Q: A tryptophan sits on one strand of the C2 domain of human tandem C2 domains nuclear protein. How does this antibody Fv meet it?

Target: DFGRLNVKLFYNSSVEQIWITVLQCRDLSWPSSYGDTPTVSIKGILTLPKPVHFKSSAKEGSNAIEFMETFVFAIKLQNLQTVRLVFKIQTQTPRKKTIGECSMSLRTLSTQEMDYSLDI

Starting Fv: VH: QVQLVQSGAEVKKPGASVKVSCKAFGYDFTDYYMHWVRQAPGQGLEWVGWIYPESGKTNYAQKFQGRVTMTRDTSISTAYMELSRLRSDDTAVYYCARNEQGRIPLDIWGQGTMVTVSS VL: DIQMTQSPSSVSASVGDRVTIACRASESVGNALNWYQQRPGKAPQLLIYAASNLQSGVPSRFSGSGSGTDFTLTINSLQPEDFATYYCQQAYSPSSTFGGGTKLEIK

The two are predicted to dock like this:
Amino acid sequence: DFGRLNVKLFYNSSVEQIWITVLQCRDLSWPSSYGDTPTVSIKGILTLPKPVHFKSSAKEGSNAIEFMETFVFAIKLQNLQTVRLVFKIQTQTPRKKTIGECSMSLRTLSTQEMDYSLDI
Amino acid sequence: QVQLVQSGAEVKKPGASVKVSCKAFGYDFTDYYMHWVRQAPGQGLEWVGWIYPESGKTNYAQKFQGRVTMTRDTSISTAYMELSRLRSDDTAVYYCARNEQGRIPLDIWGQGTMVTVSS
Amino acid sequence: DIQMTQSPSSVSASVGDRVTIACRASESVGNALNWYQQRPGKAPQLLIYAASNLQSGVPSRFSGSGSGTDFTLTINSLQPEDFATYYCQQAYSPSSTFGGGTKLEIK
């Protein structure tokens, strides 16, 4: 475990949208080789046949980073049954590098807002 | 060039309906929400609703439920907003504006359509 | 519906001044807050999206900050073309709402 990513998800059937909120990273373990504090963003991927990508703002790295950013995509419920939501934790400074990854299946996505804690 | 071009000004009597069009150029019309926003003379911006052209799904502000209908014709990349049972306080400039799905802002706006409701 | 309250409703300022405009949401909208500029007789134009990101082509004298319920648009060193009305917009809810606007006038 390099840390945890907290997200909030739900499917809003009345408007046919998936709602993805990137809440925070916490308990991050930074490799000792990092001298300067990097800036960090979360890249998300919905694994549709034409993949959908999104990216949070960059935040100064620490053991806990608050994003609180929401991403909303039009998608029919049936199309979620084979889709994964993949998150990549990336530095942006001094250079772009993926330092962690987590994912979840959307097959059982709730119609109620639910918080998820994903191990990186 | 990406742009949204709206139909011309309308003058209507109370009780009538109006249908405003918004033709999209230079991008994939089906990949962007189309929002409608109005502005009464001397007043602020008021969100009316959106349509997602790919599916035809709509969402309207509560104030306009039952009086507004948003449609589109994807073959000509055109969105429509129809407002019925017009009253004098519906007098406004009506804008269309696009919103890339997965993003949050209205990045391109039409030029606006003045709708005047007077007896 | 999420209510958006802008303050002040108008402000008088001179070229070169620093101006700050506030926007408060009735409940948290995360960073899903956009700012628009509307010059007289023109359609609105996007300035800032997601609280703090400048739209392409927007001068660097504009900046945005805040998250949750309290947001600020700042204009450093006003130019003549900045005299306009500014609107915030929450895009957190499927049913979006705008603030009442802030008119920036020449002193």

A: LC Pro94 rests against that residue, Trp19, while HC Gly102 hydrogen-bonds to Val72, backbone to backbone. HC and LC mark the antibody's heavy and light chains, each numbered sequentially; unmarked residues are the target's. All structures and binding outcomes here are computed, not measured.

Q: True or false: with lysine in place of LC Asn31 and glycine in place of LC Ala91, binding is less tight than at the start.

A: True, as predicted. LC Asn31 originally touches Glu69, and LC Ala91 has no steady partner. The variant cannot be placed reliably, leaving the cause unclear.

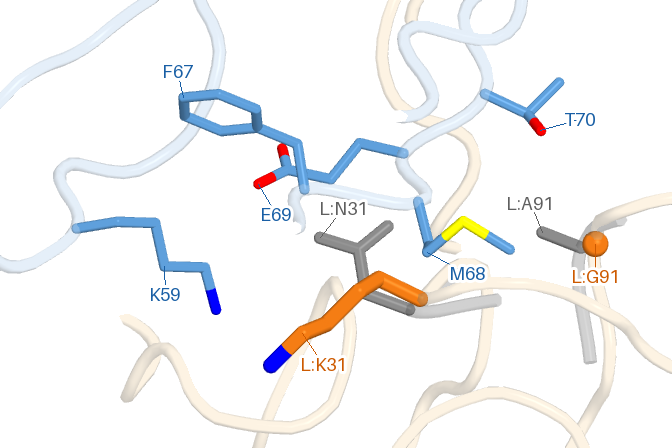
Lysine in place of LC Asn31 and glycine in place of LC Ala91, with Met68 and Glu69 (old side chains gray, new orange, target blue). Throughout, dashed lines are the polar contacts of just the one model drawn; a bond that most other predictions lack is treated as absent in the text.

Q: Does threonine in place of HC Tyr33 strengthen binding?

A: No, predicted binding is far weaker, with no dependable pose. The tyrosine hydrogen-bonds to Gln17, which threonine is probably too short to reach.

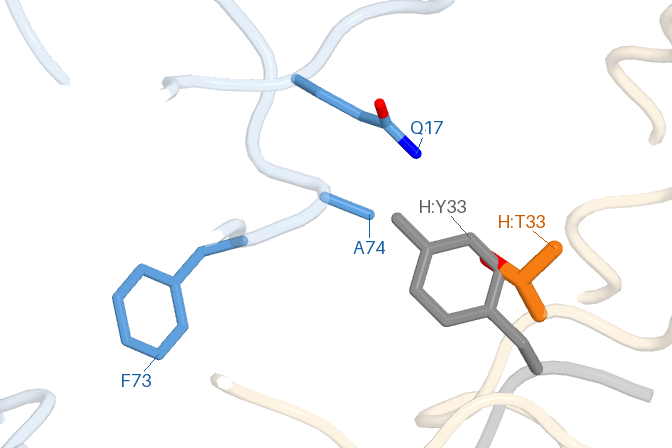
Threonine in place of HC Tyr33, with Gln17, Phe73 and Ala74.

Q: Is a design with tyrosine in place of LC Gly30 worse at binding?

A: No, it is predicted to be better and becomes the current lead. Glycine only grazes Met68, whereas tyrosine lies against Lys8, Thr21, Leu23 and Met68, apparently covering unused surface. HC Arg103 also gains a salt bridge to Glu69 and a hydrogen bond to the Lys55 backbone, and HC Ile104 meets Val72.

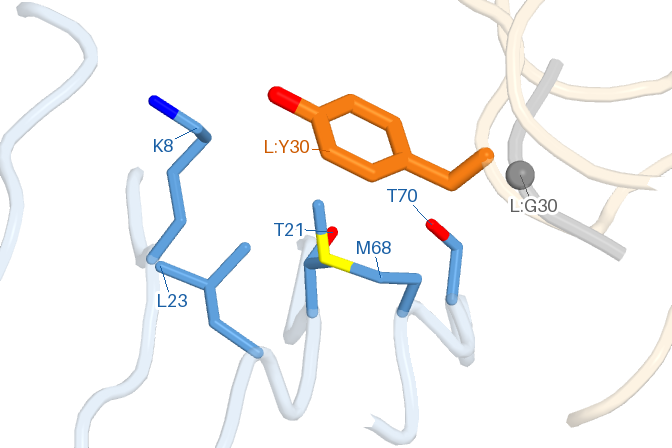
Tyrosine in place of LC Gly30, with Lys8, Thr21, Leu23 and Met68.

Q: Would lysine in place of HC Ser55, with serine in place of LC Pro94, mature affinity?

A: No, modelled affinity erodes sharply. HC Ser55 skims Glu16 and Lys76, while LC Pro94 sits against Val15 and Trp19. Charge repulsion or lost nonpolar contact could be responsible, but the variant's pose is uncertain.

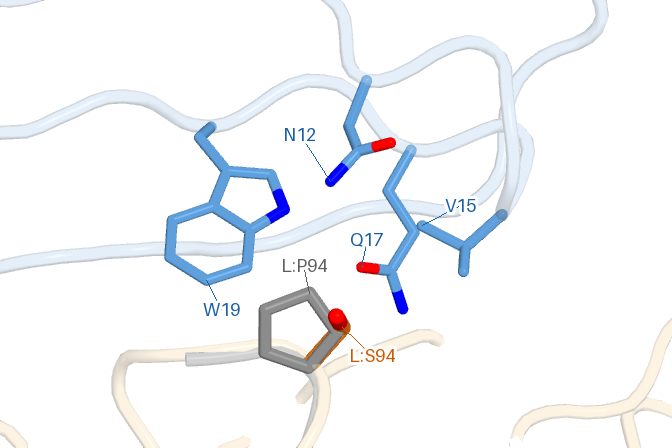
Serine in place of LC Pro94, overlaid on the earlier pose, with Val15 and Trp19.

Q: Do isoleucines in place of HC Lys57 and HC Pro105 give better affinity?

A: Yes, computed affinity improves, and both are kept. HC Ile57 still touches Val15 and Glu16 but lacks lysine's hydrogen bond to the Ser14 backbone; HC position 105 has no steady contact either way. Elsewhere, HC Glu54 pairs with Lys76, HC Trp50 reaches Gln17 and LC Asn53 bonds to Ser57, while some contacts lapse, including LC Tyr92 against Trp19. Neither mutation can take sole credit.

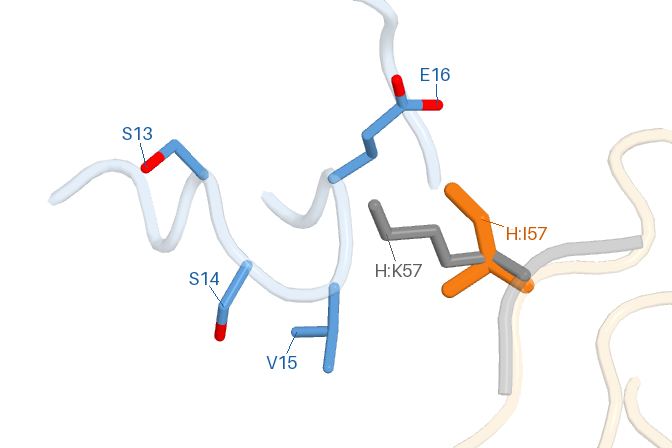
Isoleucine in place of HC Lys57, with Ser14, Val15 and Glu16.

Q: True or false: methionine in place of HC Ile104 loosens binding.

A: False; predicted binding is roughly equal, so the current lead stays. Methionine loses Trp19 but keeps Val72, which may be enough.

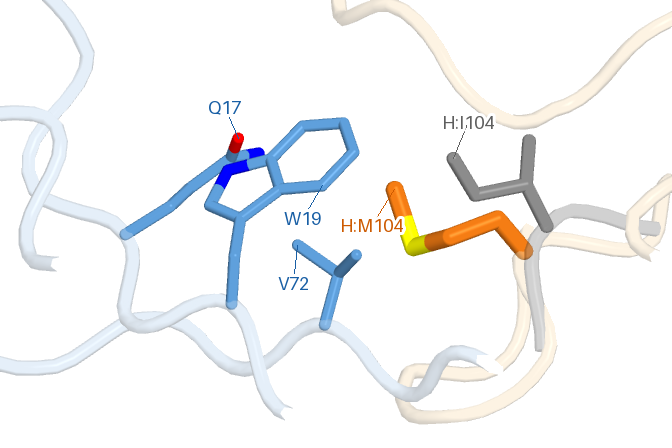
Methionine in place of HC Ile104, with Trp19 and Val72.

Q: Is binding stronger with phenylalanine in place of HC Tyr52 and leucine in place of HC Gly102?

A: No, it is predicted to be much weaker. Either ring touches Ala74. Leucine keeps the Val72 backbone bond and adds Phe54 and Phe73, but HC Gln101 loses Phe73 and its hydrogen bond to the Ala74 backbone. The Lys76 salt bridge also goes.

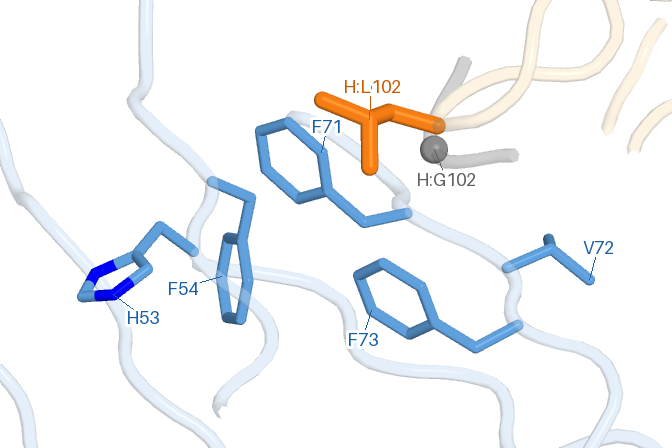
Leucine in place of HC Gly102, with Phe54, Val72 and Phe73.

Q: Is leucine in place of HC Gly102, alone, worse than the current lead?

A: Yes, far worse in the prediction. The same contacts change, so leucine suffices for the damage, probably by crowding out HC Gln101.

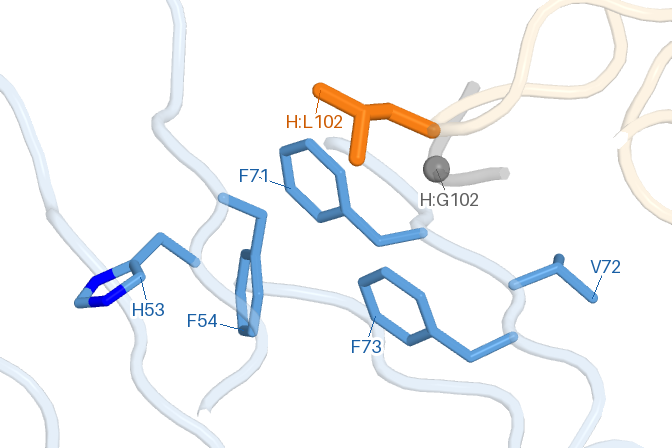
Leucine in place of HC Gly102, with Phe54, Phe71 and Phe73.

Q: Would tryptophan in place of HC Asn59, with phenylalanine in place of HC Gly102, mature affinity?

A: No, expected affinity falls steeply. Tryptophan touches Val15, as asparagine does. Phenylalanine reaches His53, Phe54, Phe71 and Phe73, but the Val72 backbone bond, the HC Gln101 contacts and the Lys76 salt bridge disappear. Aromatic packing apparently cannot compensate.

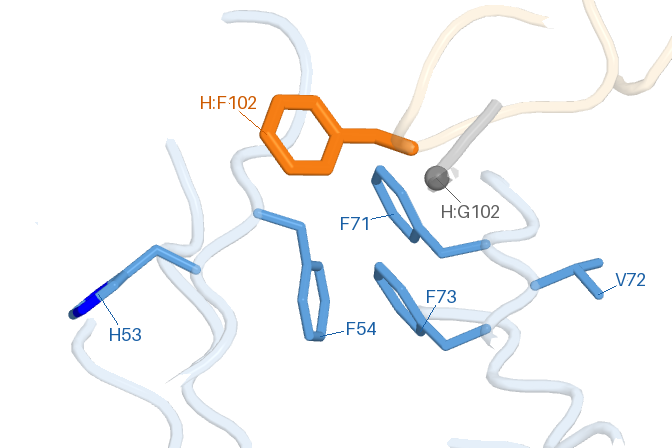
Phenylalanine in place of HC Gly102, with His53, Phe54, Phe71 and Phe73.

Q: Do histidines in place of HC Thr58 and HC Arg103 improve affinity?

A: No, modelled affinity is about equal, and neither is kept. HC position 58 only brushes Val15 either way. HC His103 stays against Phe71 and loses the Lys55 bond, but its hydrogen bond to Glu69 plausibly stands in for the salt bridge.

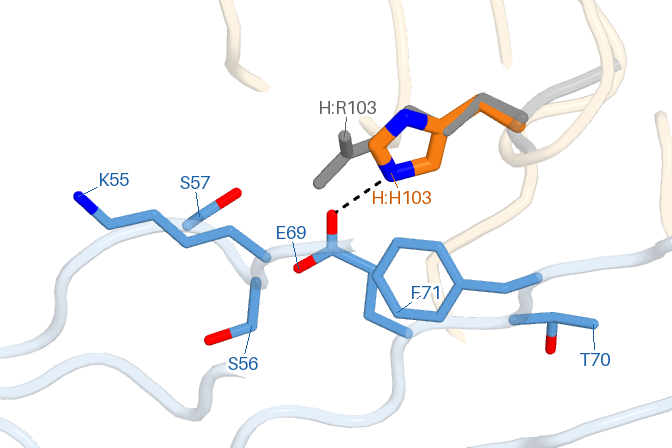
Histidine in place of HC Arg103, with Lys55, Glu69 and Phe71.

Q: True or false: phenylalanine in place of HC Tyr52, alone, loosens binding.

A: False; predicted binding tightens, making this the current lead. The ring still meets Ala74, and HC Glu54 loses its salt bridge, so the contacts do not explain the gain. Shedding the hydroxyl may suit this nonpolar spot.

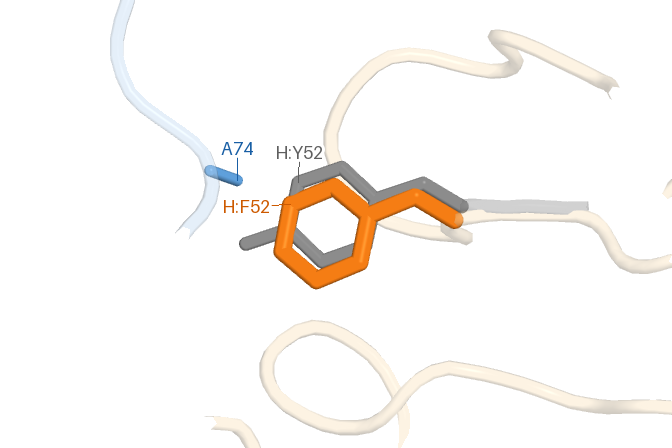
Phenylalanine in place of HC Tyr52, with Ala74.

Q: Does leucine in place of LC Asn31 strengthen binding?

A: No, the prediction is comparable, so asparagine stays. It touches Met68 and Glu69 and shares a backbone hydrogen bond with Met68, whereas leucine merely skims Lys59, Phe67 and Met68. Those asparagine contacts seem dispensable.

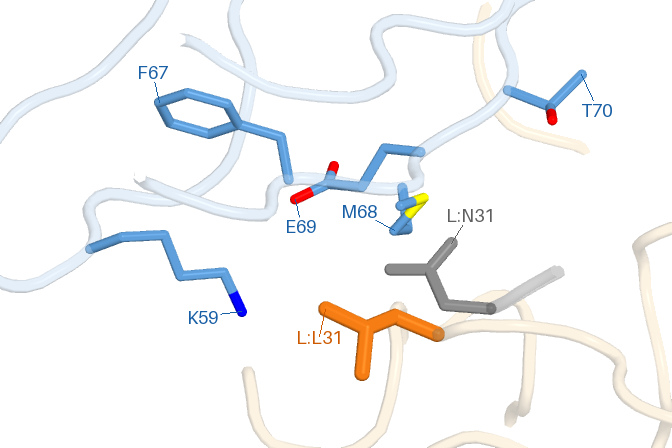
Leucine in place of LC Asn31, with Lys59, Phe67, Met68 and Glu69.

Q: Is binding worse with glutamate in place of HC Ile57 and leucine in place of LC Ala91?

A: Yes, far worse as computed, with no trustworthy pose. HC Ile57 lies against Val15 and Glu16, where glutamate might be repelled. LC Ala91 grazes Trp19, which leucine might crowd. Either could be responsible.

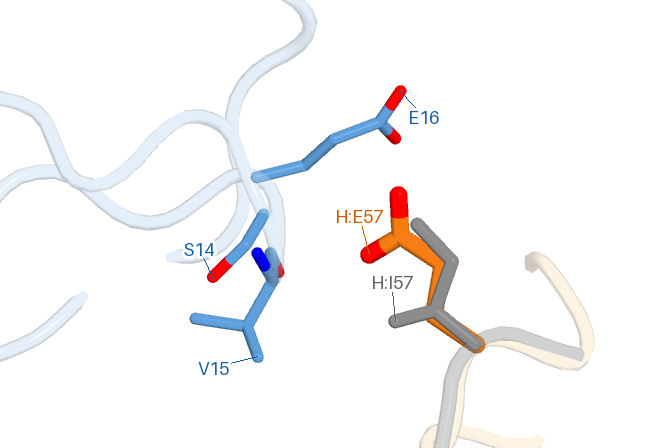
Glutamate in place of HC Ile57, overlaid on the earlier pose, with Val15 and Glu16.

Q: Would valine in place of HC Gly102 mature affinity?

A: No, predicted affinity erodes greatly. Valine keeps the Val72 bond and adds Phe54, Phe71 and Phe73, yet HC Gln101 again loses Phe73 and Ala74. That loss accompanies every replacement of this glycine, suggesting a shared cause.

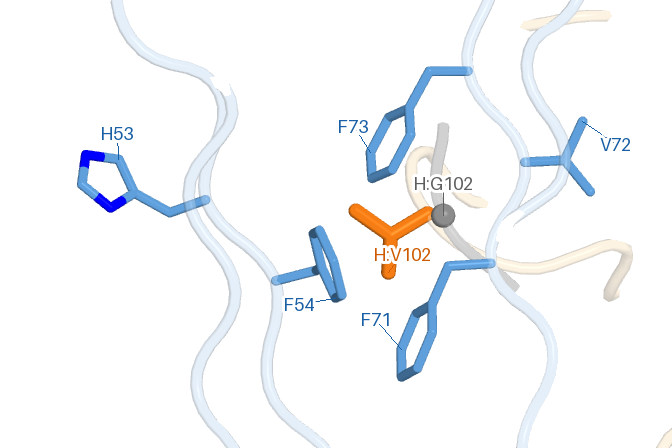
Valine in place of HC Gly102, with Phe54, Val72 and Phe73.

Q: Does leucine in place of LC Asn53 give better affinity?

A: No, computed affinity is about equal, and the current lead stands. Simple packing replaces the hydrogen bond to Ser57, suggesting that bond adds little.

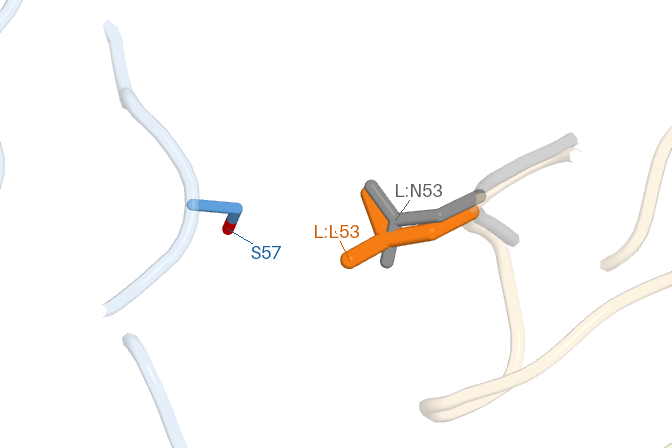
Leucine in place of LC Asn53, with Ser57.

Q: True or false: arginine in place of HC Phe52 loosens binding.

A: True, according to the prediction. Both touch Ala74, but a flexible, charged side chain probably suits its methyl group less well than a ring does.

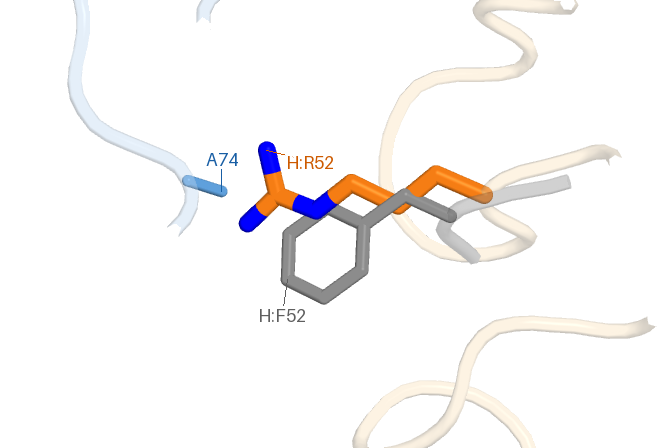
Arginine in place of HC Phe52, with Ala74.

Q: Is binding stronger with phenylalanine in place of LC Tyr30?

A: No, it is modelled as comparable, so tyrosine stays. Phenylalanine loses Thr21 but retains Lys8, Leu23 and Met68, implying that the ring matters more than the hydroxyl.

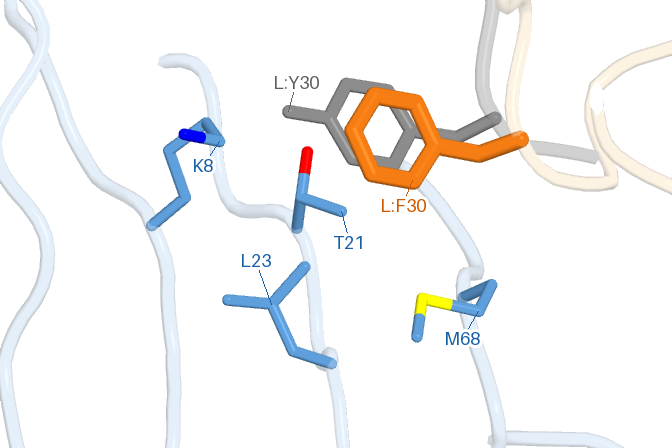
Phenylalanine in place of LC Tyr30, with Lys8, Thr21, Leu23 and Met68.

Q: Which design is best overall?

A: The one carrying LC Tyr30, HC Phe52, HC Ile57 and HC Ile105, predicted to bind far better than the start, with a confidently modelled interface.

Its sequence: VH: QVQLVQSGAEVKKPGASVKVSCKAFGYDFTDYYMHWVRQAPGQGLEWVGWIFPESGITNYAQKFQGRVTMTRDTSISTAYMELSRLRSDDTAVYYCARNEQGRIILDIWGQGTMVTVSS VL: DIQMTQSPSSVSASVGDRVTIACRASESVYNALNWYQQRPGKAPQLLIYAASNLQSGVPSRFSGSGSGTDFTLTINSLQPEDFATYYCQQAYSPSSTFGGGTKLEIK

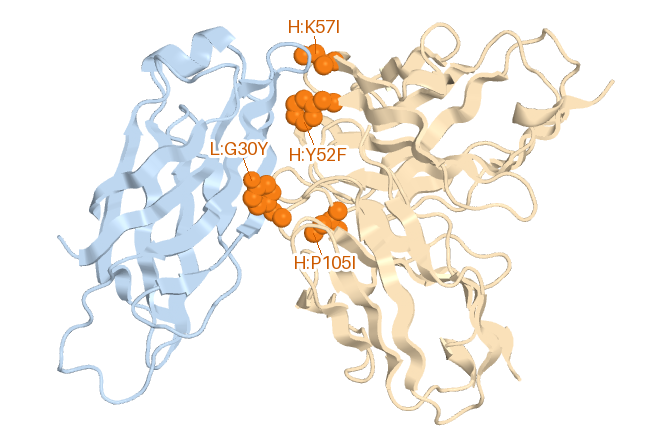
The final complex, with the target pale blue, the binder pale orange and side chains differing from the start as orange spheres.

Q: What does this target want from a binder?

A: The predictions favor a close fit along the strand from Glu69 to Ala74: HC Gly102 bonded to Val72, HC Gln101 holding Phe73 and Ala74, a hydrogen-bond donor at HC 103 for Glu69, and a nonpolar side chain at HC 104. They also favor an aromatic ring at LC 30, phenylalanine at HC 52, and HC Tyr33 reaching Gln17. HC Ile57 by Val15 and LC Pro94 by Trp19 look worth keeping, though that evidence comes from paired mutations.

They disfavor threonine at HC 33, arginine at HC 52 and, most consistently, bulk at HC 102, even when it adds contacts.